# Nanobody replacements at an interface with LolA

The target is the outer membrane lipoprotein carrier protein LolA, from unclassified Halobacteriales.

Target sequence: MSGASVTDTDTLLDAHAAAIQGRSYTLTVDVRTGSERSRRVLRVETPRRYLQRDTLAEPWGSATQFADGERLYIRTDYGSTVEYGSIESVNPPRSQTVQLSRAFLRLDEVRVAETRVDGDAAYELTGQYPVHPAVDTMENVTLRAVVEPDGFIRSLNISYARRSDSVRTNITRSFVYTGVDATTVERPAWVDREFNDTGERP

Starting nanobody, numbered sequentially: QVQLVESGGGLVQAGGSLRLSCAASGFTDNPLLMAWYRQAPGKEREWVAAIFALIGSKKYADSVKGRFTISRDNAKNTVYLQMNSLKPEDTAVYYCYVNNDEFYWGQGTQVTVSA

The predicted pose of the binder on its target:
Amino acid sequence: MSGASVTDTDTLLDAHAAAIQGRSYTLTVDVRTGSERSRRVLRVETPRRYLQRDTLAEPWGSATQFADGERLYIRTDYGSTVEYGSIESVNPPRSQTVQLSRAFLRLDEVRVAETRVDGDAAYELTGQYPVHPAVDTMENVTLRAVVEPDGFIRSLNISYARRSDSVRTNITRSFVYTGVDATTVERPAWVDREFNDTGERP
Amino acid sequence: QVQLVESGGGLVQAGGSLRLSCAASGFTDNPLLMAWYRQAPGKEREWVAAIFALIGSKKYADSVKGRFTISRDNAKNTVYLQMNSLKPEDTAVYYCYVNNDEFYWGQGTQVTVSA
């Protein structure tokens, strides 16, 4: 990856999409807003077979989605109650990694350094913006990304403060891919417990 | 790019009704949770109603049960809050909220209920 290719964020994002296409992976997304936290762990075997676990901000509990290739099974845990459902329609999993990268990887302002991840060549991109150029309420932006030579954005870590009137809230946002070509998805026990052979609730 | 656009606020007399709308765009398919919060002057922001988008489960704060109804139009990716039998204590700025792989807030819409 040359300095010229790093200065075109859309080219990088196209390369990222190509690099991950058709592969299995685990994607962990973490967001902290002040004292609140939300976390997603998405395990993808194929675009139609995946397991997504979300820990939502208080008071909303957690949600789990399992796609088996034909149906999407859902478990929502509100703390004192648990609800189940299914839908006979499976969309490929989507994440905000592209949108987040486009918003924060301002390639004309990042430093690029060579590094290694697990013995393989990679690039570490770092940036710092006193104010985000497109959103003036985002202040003291710092970011760090690890990008592989084919353009795969392996991880992105971002911190900033968001100003709203007289209140500043510290935000951290990150994603990391692991288990590429090594992730499998196991059918959760609650699916067989809670649903009949046709995927419906008895 | 995520956008939440609220509408439907206004001034209404006690006992009246209003319908709030929040059009959501730019999300991954099937956001997990869409909700309404409200904040009265000098008070903390509090949740009012929520809908879990995939299975349609609904949750209401005790103060609004039986009077408010949350609903969603999946085709438009829009969430609604039907507010009936409004009381002066319902006066607040109402915020649309989405929790998915991150948190999103609308800018708010004012609801004022006069005696």

Structures and binding outcomes here are all computed, and none is measured.

## Round 1: I55L

Introducing I55L into the binder raises its predicted affinity. In CDR2, leucine keeps isoleucine's contacts with target I74, E83 and G85 and adds Y84. Moving the branch one carbon outward probably fits these strands better. The variant becomes the incumbent, the best design so far.

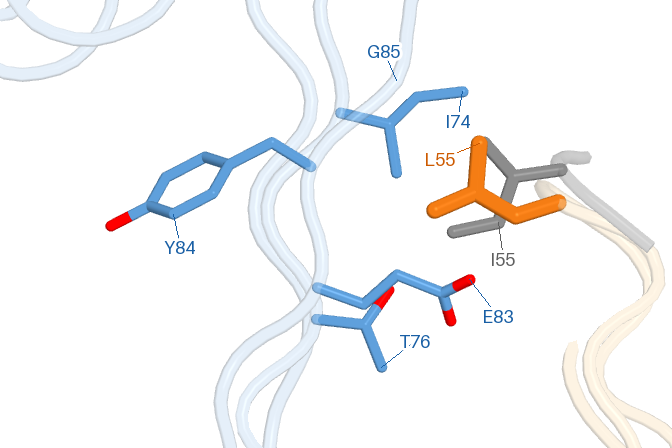
I55L beside target I74, E83, Y84 and G85, with the old side chain gray, the new one orange and target residues blue. The close-ups each come from a single predicted structure, whose polar contacts are dashed; the text goes by what most predictions agree on, which may be fewer bonds.

## Round 2: F52R + F103K

Per the model, F52R + F103K leaves binding about level. In CDR2, phenylalanine 52 rests against target W60, T76 and Y78, whereas arginine only grazes L56, T76 and Y78. In CDR3, lysine 103 keeps target E36 and A57 but loses T33, R37 and S38. New contacts elsewhere, including binder K59 against target W60, may compensate. The incumbent stays.

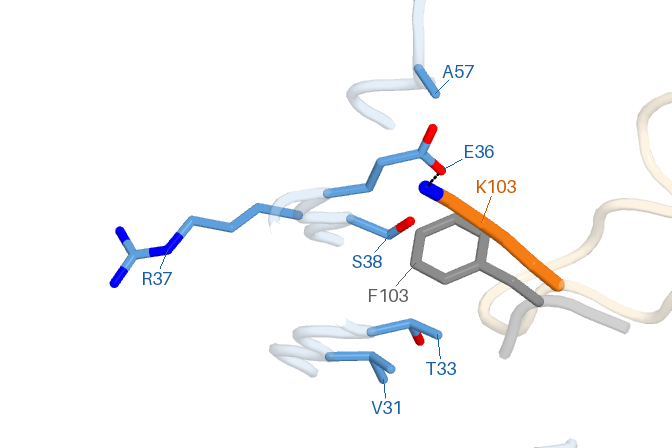
F103K near target T33, E36, S38 and A57.

## Round 3: L32W

The predicted verdict on L32W is weaker binding. Tryptophan in CDR1 keeps leucine's contacts with target D54 and L56 and adds A63. However, binder L55 loses target E83 and Y84, and binder S57 loses its hydrogen bond to target Y78. The bulky ring may gain its contact at CDR2's expense, and it is dropped.

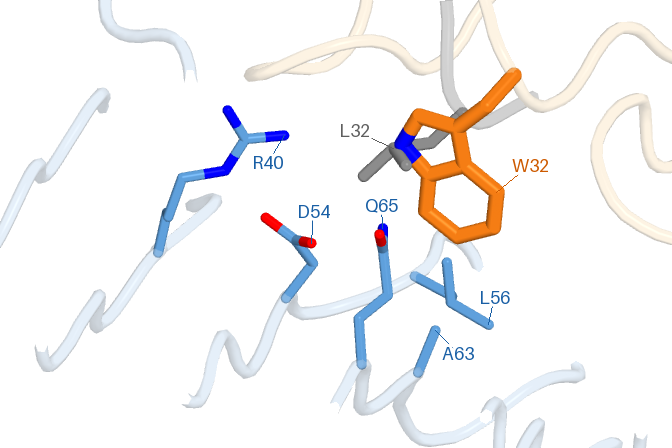
L32W near target D54, L56 and A63.

## Round 4: L33V

Variant L33V has a predicted affinity similar to the incumbent's. Both side chains at this CDR1 position touch target W60, suggesting that the shorter hydrophobic group suffices. Contacts elsewhere rearrange without net benefit, and leucine is retained.

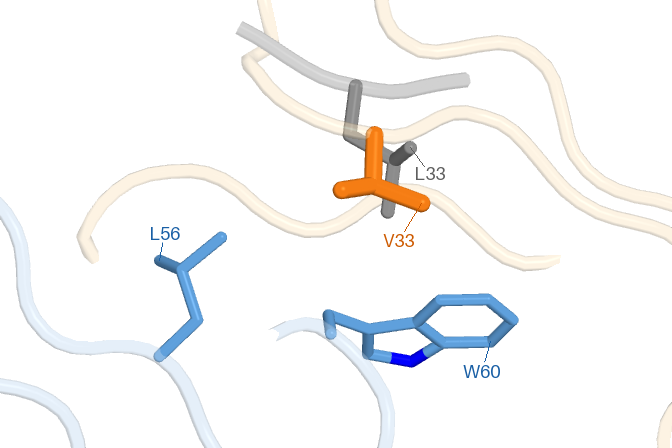
L33V beside target L56 and W60.

## Round 5: L55E + K59N

With L55E + K59N, the binder is predicted to bind far less tightly. Two CDR2 contacts are altered: leucine 55 against target I74 and E83 to G85, and lysine 59 against target Y78. The variant cannot be placed reliably, so its contacts are unknown. Repulsion between the new glutamate and target E83 is plausible, but neither replacement is tested alone. Both are discarded.

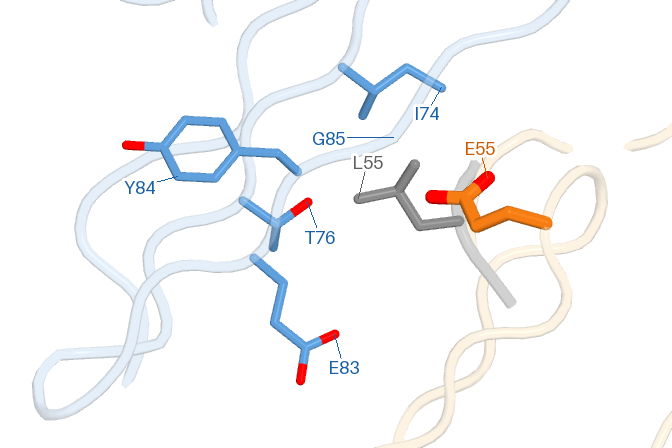
L55E with target I74, E83, Y84 and G85.

## Round 6: F103I

In the F103I variant, modelled binding is stronger than in the incumbent. Isoleucine keeps target T33, E36 and A57, gives up R37 and S38, and forms backbone hydrogen bonds to T33 and R162. The smaller, beta-branched residue may let the CDR3 backbone settle against the target strand. This variant is the new incumbent.

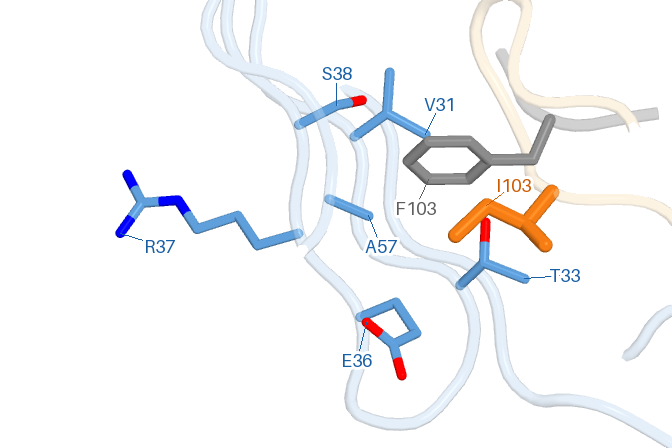
F103I beside target T33, E36 and A57.

## Round 7: L55F + I103L

Introducing L55F + I103L sharply lowers predicted affinity. Phenylalanine 55 keeps target I74, Y84 and G85 but loses T76 and E83. Leucine 103 touches the same residues as isoleucine but lacks its backbone hydrogen bonds. Shape may matter at both sites, although their contributions cannot be separated. The incumbent stands.

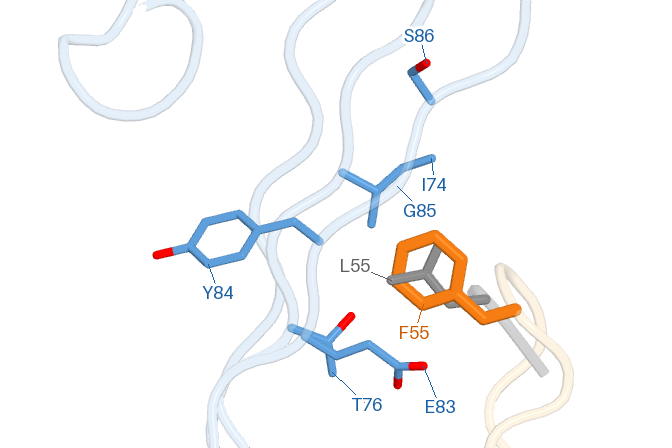
L55F near target I74, Y84 and G85.

## Round 8: D29S + Y97F

Per the model, D29S + Y97F strengthens binding. In CDR1, aspartate 29 forms a salt bridge with target R94. Serine instead hydrogen-bonds to the R94 backbone, lies against R94 to Q96, and bonds to Q96 through its own backbone. Neighboring binder T28 also gains hydrogen bonds to target Q96. In CDR3, residue 97 loses its hydroxyl and exchanges target W60 for A57.

The new polar network may outweigh the salt bridge, but the gain belongs to the pair. Both replacements enter the incumbent.

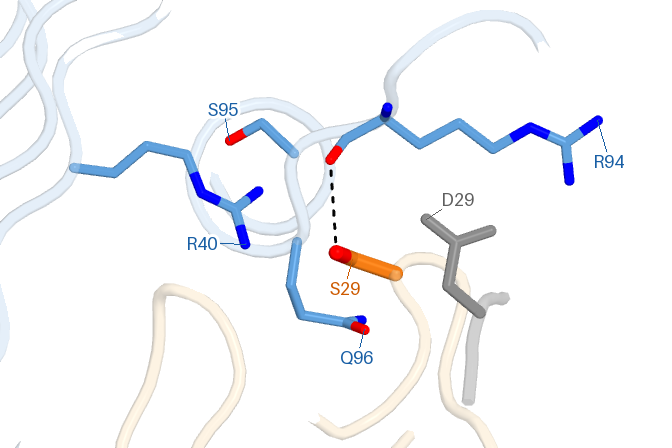
D29S near target R94, S95 and Q96, with the old binder laid onto the new pose.

## Round 9: F52D

The predicted verdict on F52D is much weaker binding. Aspartate trades the ring's contacts with target W60 and Y78 for a hydrogen bond to T76. The pose shifts, and CDR1 loses hydrogen bonds to target Q96. Since arginine is tolerated in round 2, alongside F103K, the likely problem is a short, negative side chain between aromatic rings. Phenylalanine stays.

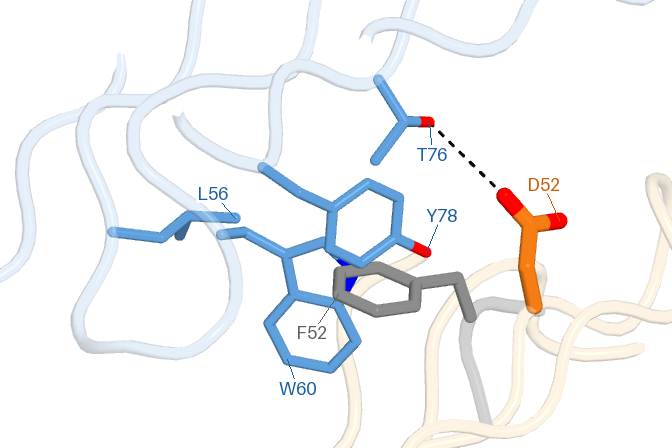
F52D near target W60, T76 and Y78.

## Round 10: L32M + L55N

Variant L32M + L55N has lower predicted affinity than the incumbent. Methionine 32 preserves the contacts with target D54 and L56. Asparagine 55 replaces all of leucine's packing with a hydrogen bond to target T76. That exchange is the likelier cause, though it is not isolated. Neither replacement is kept.

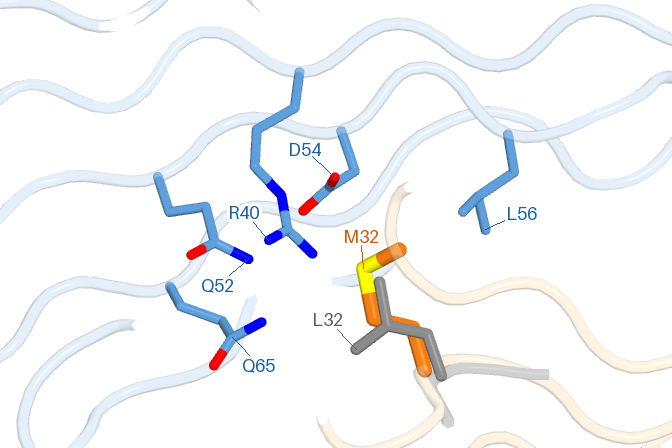
L32M beside target D54 and L56.

## Round 11: L32K

With L32K, the binder is expected to bind less tightly. Lysine forms a salt bridge with target D54, but loses L56 and brings its positive charge close to target R40. The pose shifts, and CDR1 loses hydrogen bonds to target Q96. With both charges nearby, this site seems to suit a neutral residue of moderate size. Leucine remains.

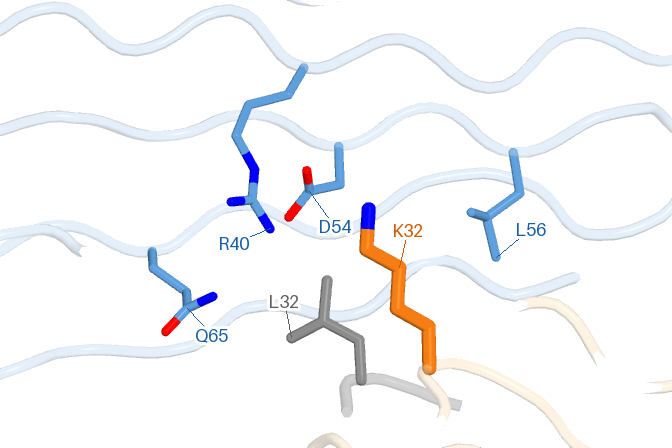
L32K near target R40, D54 and L56.

## Round 12: L55Y

In the L55Y variant, modelled binding is far weaker than in the incumbent. Tyrosine retains target Y84 and G85 but loses I74 and E83. This single replacement suggests that a large, flat ring fits the strands poorly, consistent with the paired phenylalanine result in round 7. It is rejected.

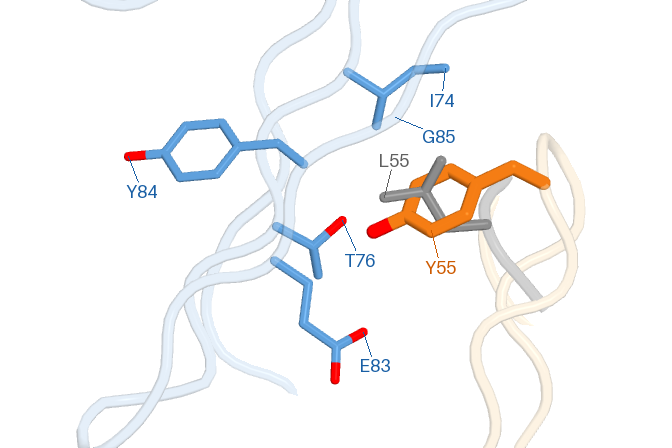
L55Y beside target I74, E83, Y84 and G85.

## Round 13: S29Q + S57I

Introducing S29Q + S57I lowers predicted affinity. Glutamine 29 hydrogen-bonds to target R40 and still touches R94, but loses serine's bonds to the R94 backbone and Q96. In CDR2, isoleucine 57 touches target Y78 and E83 but has no hydroxyl to bond with them. Either loss could explain the decline, and both serines stay.

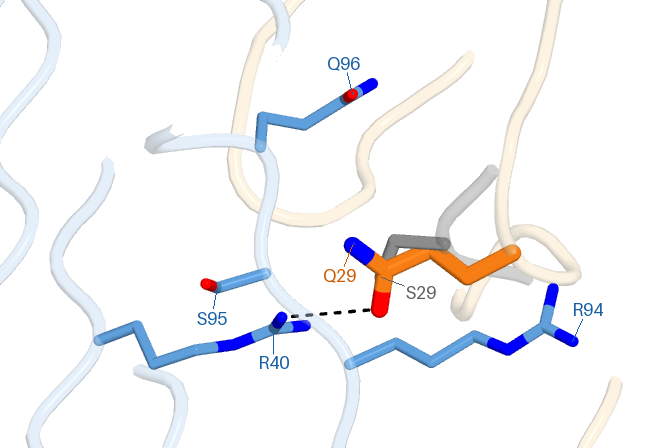
S29Q near target R40, R94 and Q96.

## Round 14: D101A

Per the model, D101A weakens binding. This CDR3 aspartate forms a salt bridge with target R40 and hydrogen bonds with S95, Q96 and T97. Alanine offers only contacts with target V29 and R40 and a backbone bond to S38. CDR1 also loses bonds to target Q96, so the carboxylate probably organizes a wider network. Aspartate is retained.

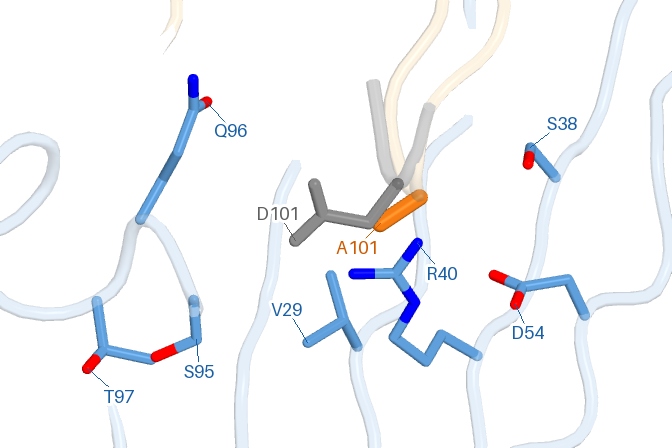
D101A near target R40, S95, Q96 and T97.

## Round 15: L55P + I103R

The predicted verdict on L55P + I103R is much weaker binding. Proline 55 keeps target E83 and Y84 but loses I74 and G85, and may constrain CDR2. Arginine 103 leaves target T33 and E36 and hydrogen-bonds to T55 and the backbones of R37 and L56. Either replacement could be responsible, and the incumbent is unchanged.

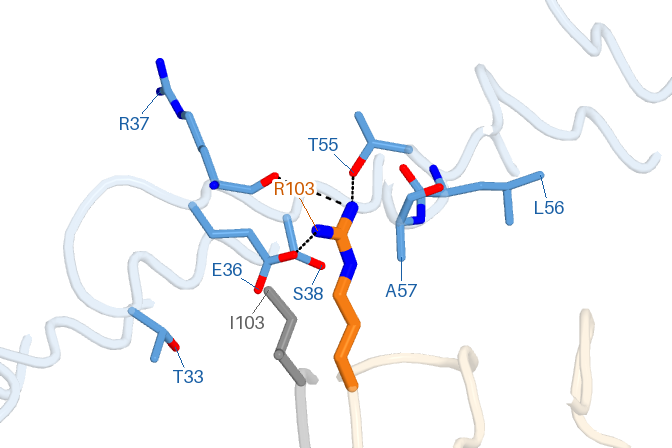
I103R near target R37, T55 and L56.

## The resulting design

The best design is that of round 8, carrying D29S + I55L + Y97F + F103I. It is predicted to bind far better than the starting nanobody, with a confidently modelled interface.

Final sequence: QVQLVESGGGLVQAGGSLRLSCAASGFTSNPLLMAWYRQAPGKEREWVAAIFALLGSKKYADSVKGRFTISRDNAKNTVYLQMNSLKPEDTAVYYCFVNNDEIYWGQGTQVTVSA

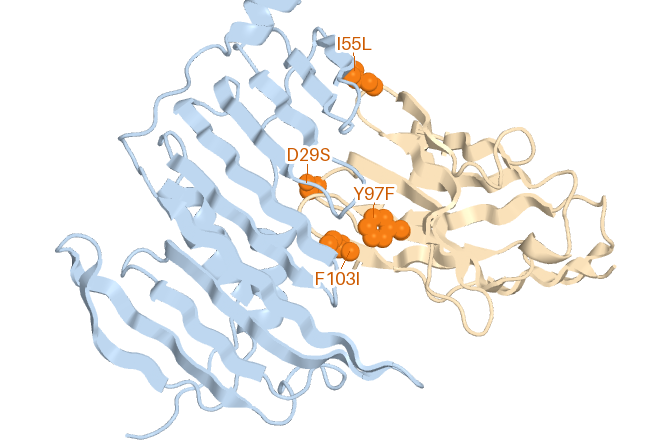
The final complex, with the target pale blue, the binder pale orange and the side chains that differ from the start as orange spheres.

## What the predictions favor against this target

The predictions favor compact aliphatic residues against the target's strands: leucine at binder 55, beside target I74 and E83 to G85, and isoleucine at binder 103, near target T33 to S38. Leucine also suits binder 32, against target D54 and L56. Target W60 is surrounded by binder L33, Y37, W47, A50 and F52, with valine tolerated at 33.

Polar groups serve elsewhere. Binder D101 pairs with target R40 and bonds to S95 through T97, while binder E102 pairs with target R173. Binder T28 and S29 engage the target's R94 to Q96 segment, and binder S57 bonds to target Y78 and E83, although the serines are tested only in paired replacements.

In the binder, the predictions disfavor tryptophan or lysine at 32, aspartate at 52, tyrosine at 55 and alanine at 101. Every pair placing glutamate, phenylalanine, asparagine or proline at 55 also fares worse. A new hydrogen bond or salt bridge is not expected to help by itself when it costs well-fitted packing.